# Refining a nanobody against a YdeI/OmpD-associated family protein

The target is a YdeI/OmpD-associated family protein from Thermocaproicibacter melissae, possibly just one domain of it. The site is a largely helical surface that combines acidic side chains with aromatic ones and extends to the C-terminal end of the chain. No binder here has been made or assayed: the structures and the effects on binding are all predictions.

Target sequence: MMDDKKKSGAELPIGLMMSLAMNPDAMKNFSQLDDEKQSSVIRYIESANTGDEARTRIGDAVDELSKGNIQFFG

Starting nanobody: QVQLVESGGGLVQAEGSLRLSCLVSGDVFSTSYMGWYRQAPGKQREFVARITSDGDTAYADSVRGRFTISKDNSKKTLYLQMGSLQPEDTAVYYCRLSGTESYWGQGTQVTVSS

This is the structural model for those sequences.
């Protein structure tokens, strides 16, 4: 881990990593994001209060990414 | 049990304004990501705006500067203030809430005439 900051794509939630692996368009769009945008995707998922919410947010994030809706993440 | 009911759509002249409302039932309003999407005839549903539980906002480039998303926690209502409306803004507008499931309203039609 670089200093106090995440490396690009280095610390993905496992559920997100698995879901991206199953969606080539979402994986491509995610990998093209800069570090700040990738962190925003991760934060969207990690801000969930329950496991069920986190799973829903992973599905939503992968769907938004597959459609190229990166502005959803900020 | 979560239900979302949109209102405020209608017919408006170009350069006009509308305010959409989305009333949310259930105890998830203040802790959820909420947003607006729209779907024009023959097109896929597209992102418009979202607001986080902490009030942070994000917008599609096509609406930034013209639309404002907000919420009123006491009324459990999500808003979209739409200004400088153009014919290309014509669509069915849907509110969305991310909770234990992704919840959608039934949509409200916005038609912008030239």
């Amino acid at each position: 881990m670089m200093d106090d900051k995440k490396k690009s794509g280095a610390e993905l939630p496992i559920g997100l990593m698995m879901s991206l692996a199953m969606n080539p368009d979402a994986m491509k769009n995610f990998s093209q994001l800069d570090d700040e945008k990738q962190s925003s995707v991760i934060r969207y998922i990690e801000s969930a209060n329950t496991g069920d919410e986190a799973r829903t947010r992973i599905g939503d994030a992968v769907d938004e990414l597959s459609k190229g809706n990166i502005q959803f993440f900020g | 049990q979560v239900q979302l009911v949109e209102s405020g759509g209608g017919l408006v002249q170009a350069e006009g304004s509308l305010r959409l409302s989305c009333l949310v039932s259930g105890d998830v309003f203040s802790t959820s990501y909420m947003g607006w999407y729209r779907q024009a005839p023959g097109k896929q549903r597209e992102f418009v705006a979202r607001i986080t539980s902490d009030g942070d906002t994000a917008y599609a480039d096509s609406v930034r500067g013209r639309f404002t998303i907000s919420k009123d926690n006491s009324k459990k209502t999500l808003y979209l203030q739409m200004g400088s409306l153009q014919p290309e803004d014509t669509a069915v507008y849907y509110c969305r809430l991310s909770g234990t499931e992704s919840y959608w309203g039934q949509g409200t039609q916005v038609t912008v005439s030239s």

Residues are numbered sequentially along each chain, without an antibody numbering scheme. Each variant is built from the best design so far, called the reference, and compared with it.

At the start, the binder's Y37, R96 and S98 meet the acidic pair D60 and E64 on the target. The binder's F47, R50 and D61 engage the target's C-terminal residues N69, Q71 and F72.

## CDR1 and CDR2 along the helices and the C-terminus

Y33V replaces a CDR1 tyrosine that packs against the target's Y44 and R57. What follows for predicted binding is enhancement. The valine only grazes the target's Y44, R57 and D60, but its neighbors do more: the binder's R50 and T52 now rest against Y44, and its S53 hydrogen-bonds to the target's E53. The binder's T100 loses a backbone hydrogen bond to the target's T56. Removing the tyrosine may let CDR2 settle closer, and Y33V becomes the reference.

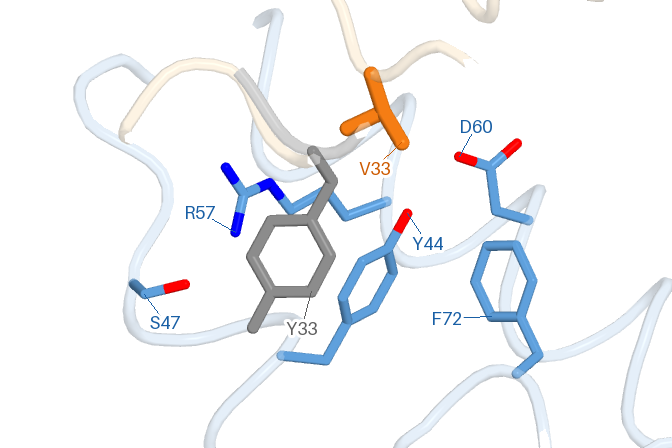
Y33V near the target's Y44, S47, R57, D60 and F72, with the old side chain in gray, the new one in orange and target residues in blue. The close-ups each come from a single predicted structure, whose polar contacts are dashed; some don't hold up in repeat predictions, and the text doesn't count them.

A58R puts a long, charged side chain in CDR2, where alanine lightly brushes target residues Q71 through G74. Probably, this leaves the binder holding the target less tightly in the model. The arginine packs against the target's F72, F73 and G74 and hydrogen-bonds to the backbone of F73. These added contacts do not explain the decline, and A58 stays.

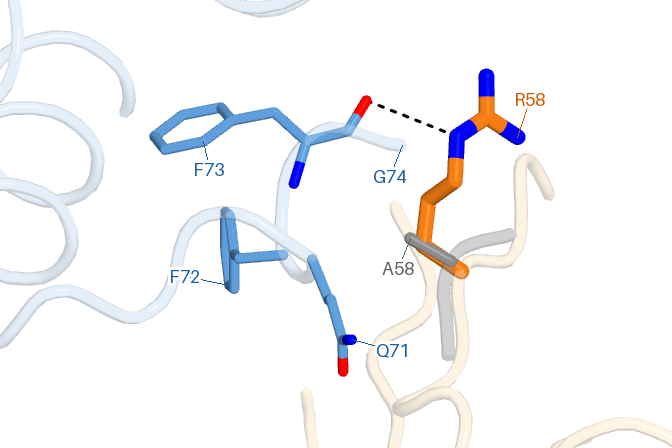
A58R with the target's Q71, F72, F73 and G74.

S30N alters a CDR1 serine that has no consistent contact with the target. The mutation makes for an essentially unchanged binder, as predicted. Asparagine finds no steady partner either, which likely accounts for the indifference, and S30 is kept.

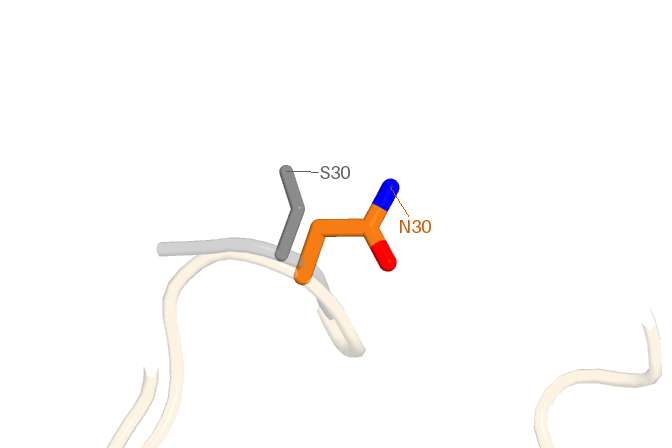
S30N, with no target residue near enough to be drawn.

R50L removes a CDR2 arginine that lies against the target's Y44 and F72 and hydrogen-bonds to the F72 backbone. The computed consequence for binding is severe impairment. The variant has no reliable bound arrangement, so its contacts cannot be read. Leucine is hydrophobic but cannot donate a side-chain hydrogen bond, a plausible reason for the loss.

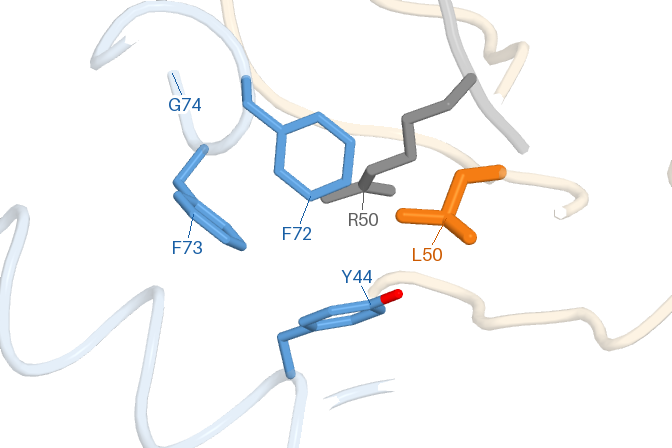
R50L with the target's Y44, F72, F73 and G74.

R50F offers an aromatic ring in place of that same arginine, beside the target's Y44 and F72. This is expected to leave the binder attached far less tightly. Again, no trustworthy placement emerges. A ring could in principle pack with these aromatic neighbors, but it apparently cannot stand in for arginine's charged, hydrogen-bonding tip. R50 remains.

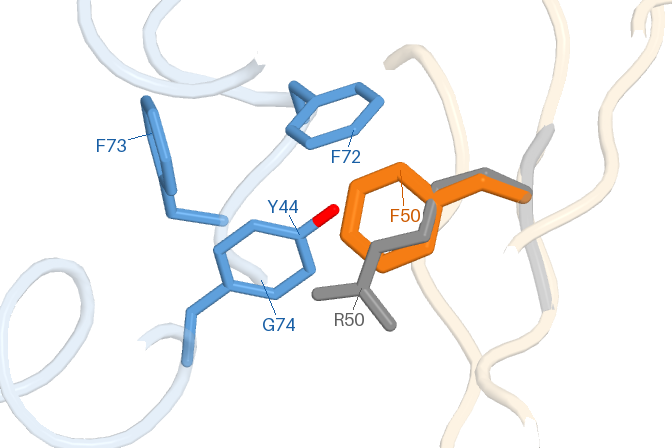
R50F laid onto the earlier design's pose, with the target's Y44, F72, F73 and G74.

T31N changes a CDR1 threonine that only skims the target's E53. Against the target, it makes for a binder of about the same predicted strength. Asparagine skims E53 too, suggesting that this position is too peripheral for the swap to matter. The reference keeps T31.

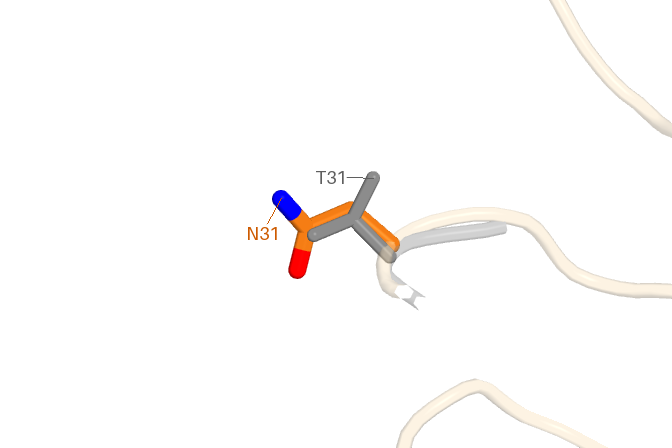
T31N, where no target residue lies close enough to show.

## CDR3 and CDR2, from the acidic patch to the aromatic residues

S102K introduces a positive charge in CDR3, at a serine with no regular target contact. The modelled result is enhanced binding. The lysine makes only light contact with the target's G59, D60 and D63. Two of these are acidic, and electrostatic attraction does not require tight packing, so complementary charge is a likely explanation. The reference now carries Y33V/S102K.

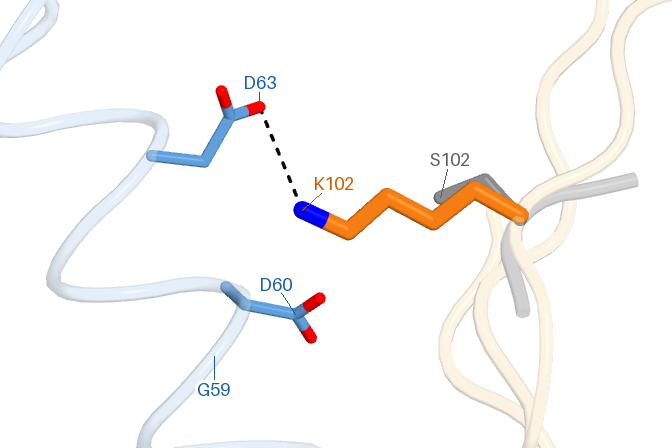
S102K with the target's G59, D60 and D63.

Y59D exchanges a CDR2 tyrosine, in glancing contact with the target's Q71, for a small acid. The prediction is that the binder holds on about as tightly as before. Aspartate has the same marginal contact, so the ring seems to contribute little to the interface. The mutation is not adopted.

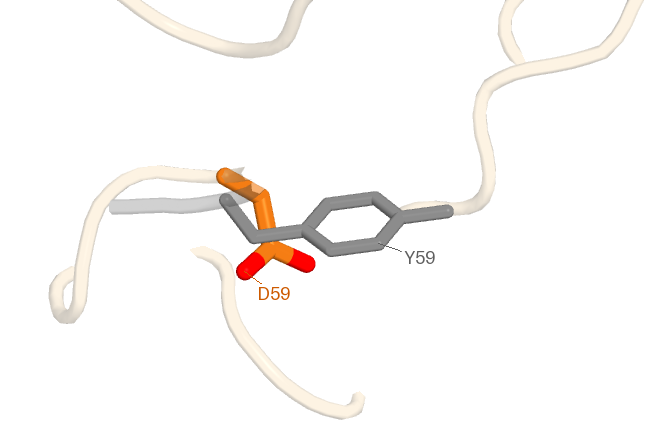
Y59D, with no target residue within drawing range.

R50Q places a neutral amide where arginine contacts the target's Y44 and F72 and bonds to the F72 backbone. It makes for a much worse predicted binder, with no dependable position on the target. Glutamine can donate hydrogen bonds, but it is shorter and uncharged. Polarity alone therefore seems insufficient, and the reference stands.

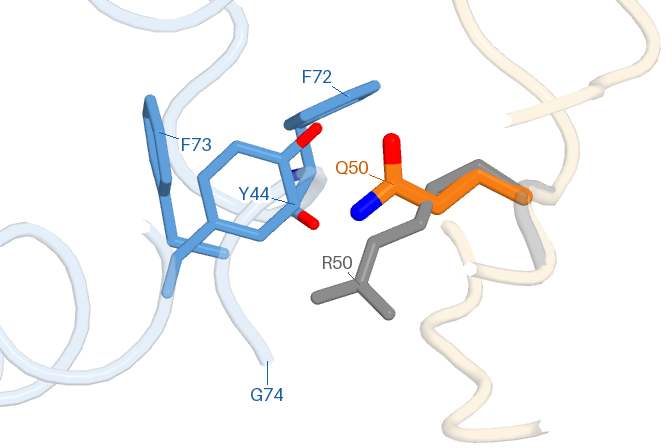
R50Q superposed on the earlier design's pose, with the target's Y44, F72, F73 and G74.

R50G strips away the whole side chain that meets the target's Y44 and F72. What follows in the computation is a large impairment of binding. The nanobody sits differently, with G50 just brushing the target's M18. The shift suggests that arginine helps set the binder's placement, and it is retained.

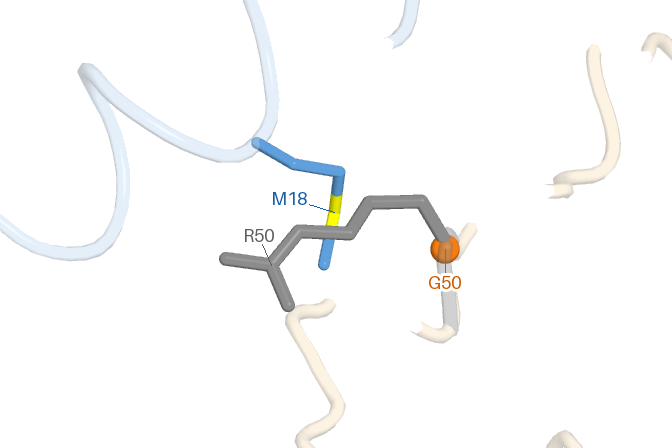
R50G near the target's M18, with the old binder laid onto the new pose.

R50V substitutes a short, branched side chain for the arginine that packs on the target's Y44 and F72. Probably, this leaves the binder gripping much less tightly, according to the model. No convincing complex is found. Valine presumably lacks both the reach and the polar end needed to engage the F72 backbone, so it is discarded.

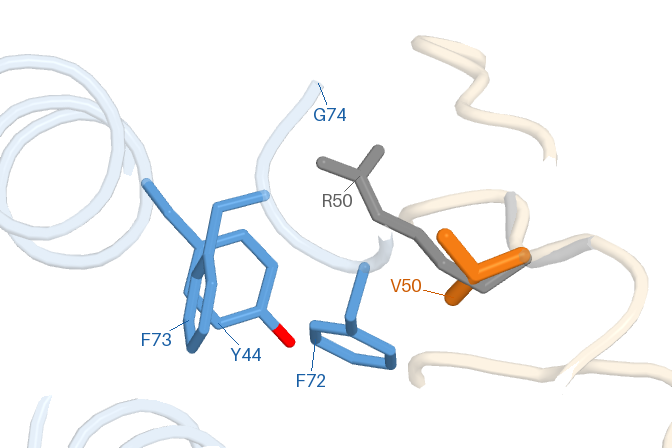
R50V placed on the earlier design's pose, with the target's Y44, F72, F73 and G74.

## CDR1 and CDR2 around the center of the site

V33F puts a ring at a position where valine only grazes the target's Y44, R57, D60 and F72. Against the target, it makes for a far better predicted binder. Phenylalanine packs against D60 and F72. The rest of CDR1 also engages: the binder's S30 meets the target's D52, while its S32 packs on T56 and hydrogen-bonds to D60. Three contacts disappear: binder T52 with target R57, the salt bridge from binder R96 to target E64, and the backbone hydrogen bond from binder G99 to target T56.

Size alone cannot explain position 33, since valine improves on tyrosine and phenylalanine improves on valine. One reading is that the site welcomes a nonpolar ring but accommodates tyrosine's hydroxyl poorly, although the two rings are never compared in the same background. The reference becomes Y33F/S102K, relative to the start.

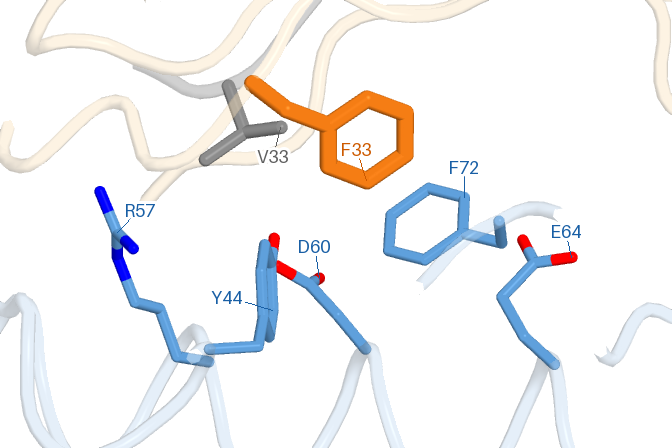
V33F with the target's Y44, R57, D60, E64 and F72.

R50V is now tried alongside F33, in a reference whose arginine packs on the target's F72 and hydrogen-bonds to its backbone. The predicted effect on binding is a steep impairment. The variant again lacks a credible bound position. The new packing at position 33 apparently cannot compensate for the arginine, which stays.

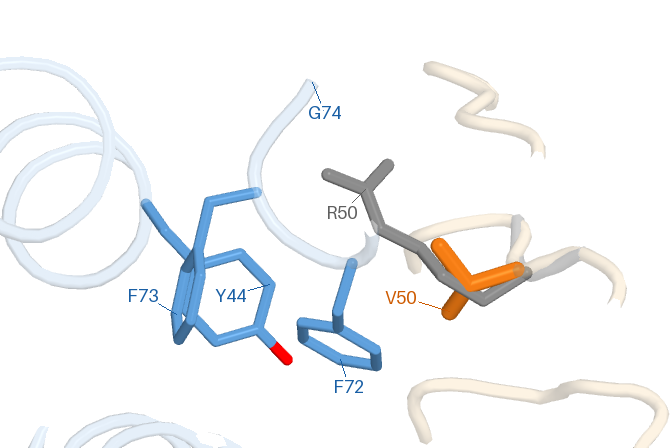
R50V overlaid on the earlier design's pose, with the target's Y44, F72, F73 and G74.

R50Y brings both a ring and a hydroxyl to the position that contacts the side chain and backbone of the target's F72. It is expected to leave the binder holding far less tightly. No well-defined complex results. Tyrosine can pack and donate a hydrogen bond, so the need may be for arginine's particular combination of length, flexibility and charge. The reference is unchanged.

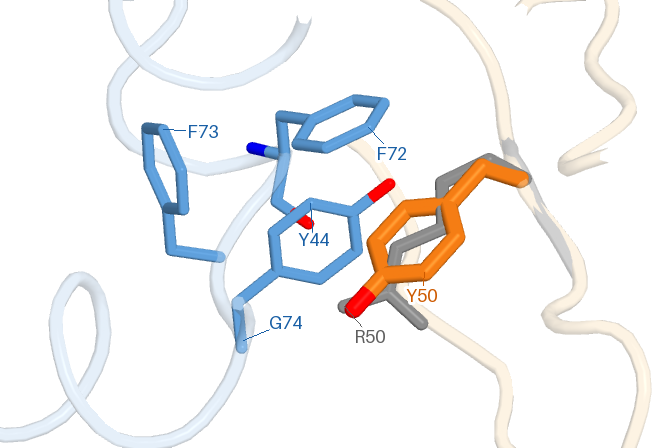
R50Y laid onto the earlier design's pose, with the target's Y44, F72, F73 and G74.

Y59F removes the hydroxyl from the CDR2 tyrosine that brushes the target's Q71. It makes for a practically unchanged binder in the prediction. Phenylalanine keeps the same faint contact. Together with Y59D, this suggests a tolerant position at the rim of the interface, and Y59 is left in place.

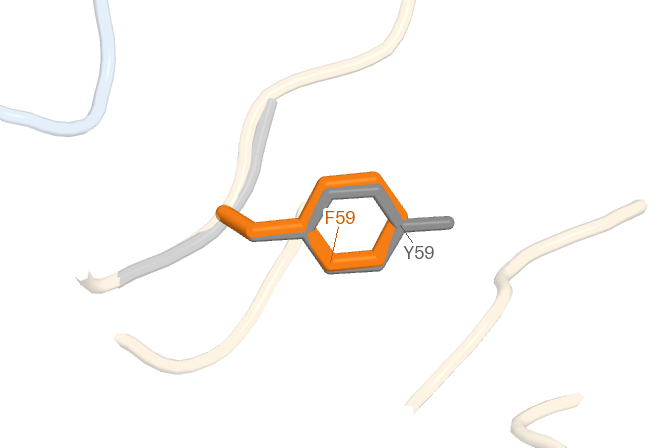
Y59F, with no target residue close enough to appear.

S32H enlarges a CDR1 serine that packs on the target's T56 and hydrogen-bonds to D60. What follows for modelled binding is a major impairment. Histidine touches the target's T56 and E53 and hydrogen-bonds to E53, giving up D60. The binder's S30 and T52 lose their packing on the target's D52 and Y44, respectively, and its S53 loses the bond to E53. The binder's R96 regains its salt bridge to the target's E64 but also approaches the like-charged K67. The bulkier ring probably disturbs a close fit across both loops, and S32 stays.

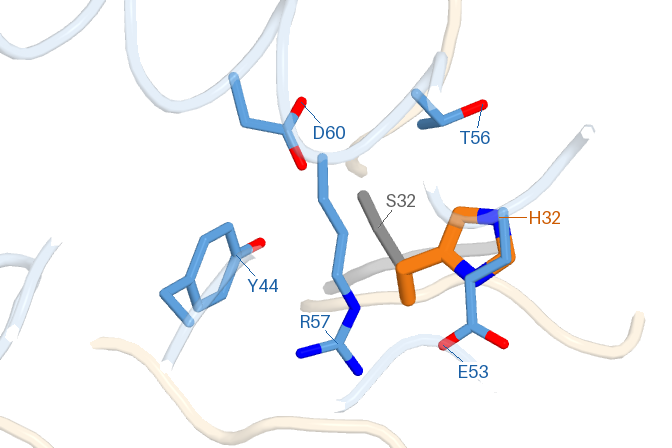
S32H with the target's Y44, E53, T56, R57 and D60.

T52R lengthens and charges a CDR2 threonine that rests against the target's Y44. Probably, it leaves the binder attached much less tightly, as computed. Arginine still packs on Y44 but brings its positive charge close to the target's R57. The binder's S53 loses its hydrogen bonds to the target's E53 and R57, and its S30 leaves the target's D52. Repulsion and added bulk are likely causes, and the mutation is dropped.

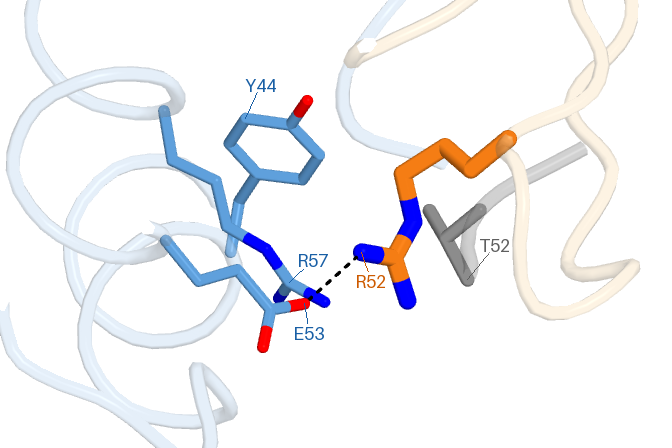
T52R with the target's Y44, E53 and R57.

## The interface as a whole

The best design overall is Y33F/S102K. It is predicted to bind far better than the starting nanobody, and its modelled interface is a confident one.

Final nanobody: QVQLVESGGGLVQAEGSLRLSCLVSGDVFSTSFMGWYRQAPGKQREFVARITSDGDTAYADSVRGRFTISKDNSKKTLYLQMGSLQPEDTAVYYCRLSGTEKYWGQGTQVTVSS

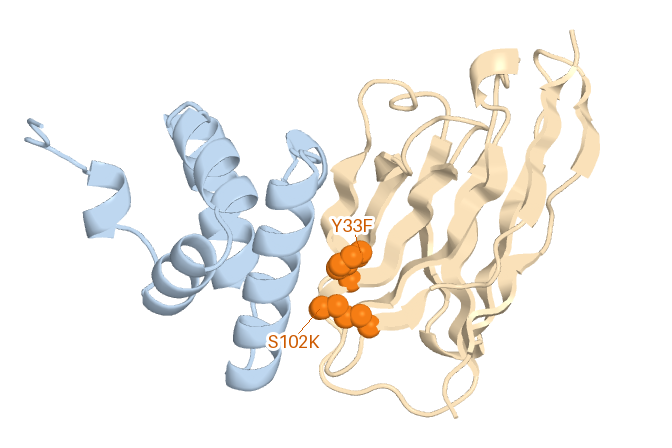
The whole final complex, with the target in pale blue, the binder in pale orange and the side chains that differ from the start as orange spheres.

At the target's C-terminal end, the predictions favor arginine at binder position 50, packing on F72 and hydrogen-bonding to its backbone. Every replacement tried there is strongly disfavored. Position 33 does best with phenylalanine, a nonpolar ring against the target's D60 and F72. The framework also takes part, though these positions are untested: binder F47 packs on the target's N69, Q71 and F72, binder D61 bonds to Q71, and binder Y37 bonds to E64.

Along the helices, the predictions favor small polar side chains and matched charges. The target's D60 receives hydrogen bonds from the binder's S32 and S98 and, in the final model, a salt bridge from K102. The binder's compact T52 rests on the target's Y44, its S53 bonds to E53 and R57, and its D54 forms a salt bridge with R57.

The changes to avoid, on these predictions, are losing R50, adding bulk at binder position 32, and placing arginine at 58 or at 52, where it meets the like charge of the target's R57. The mutations tried at binder positions 30, 31 and 59 make little predicted difference.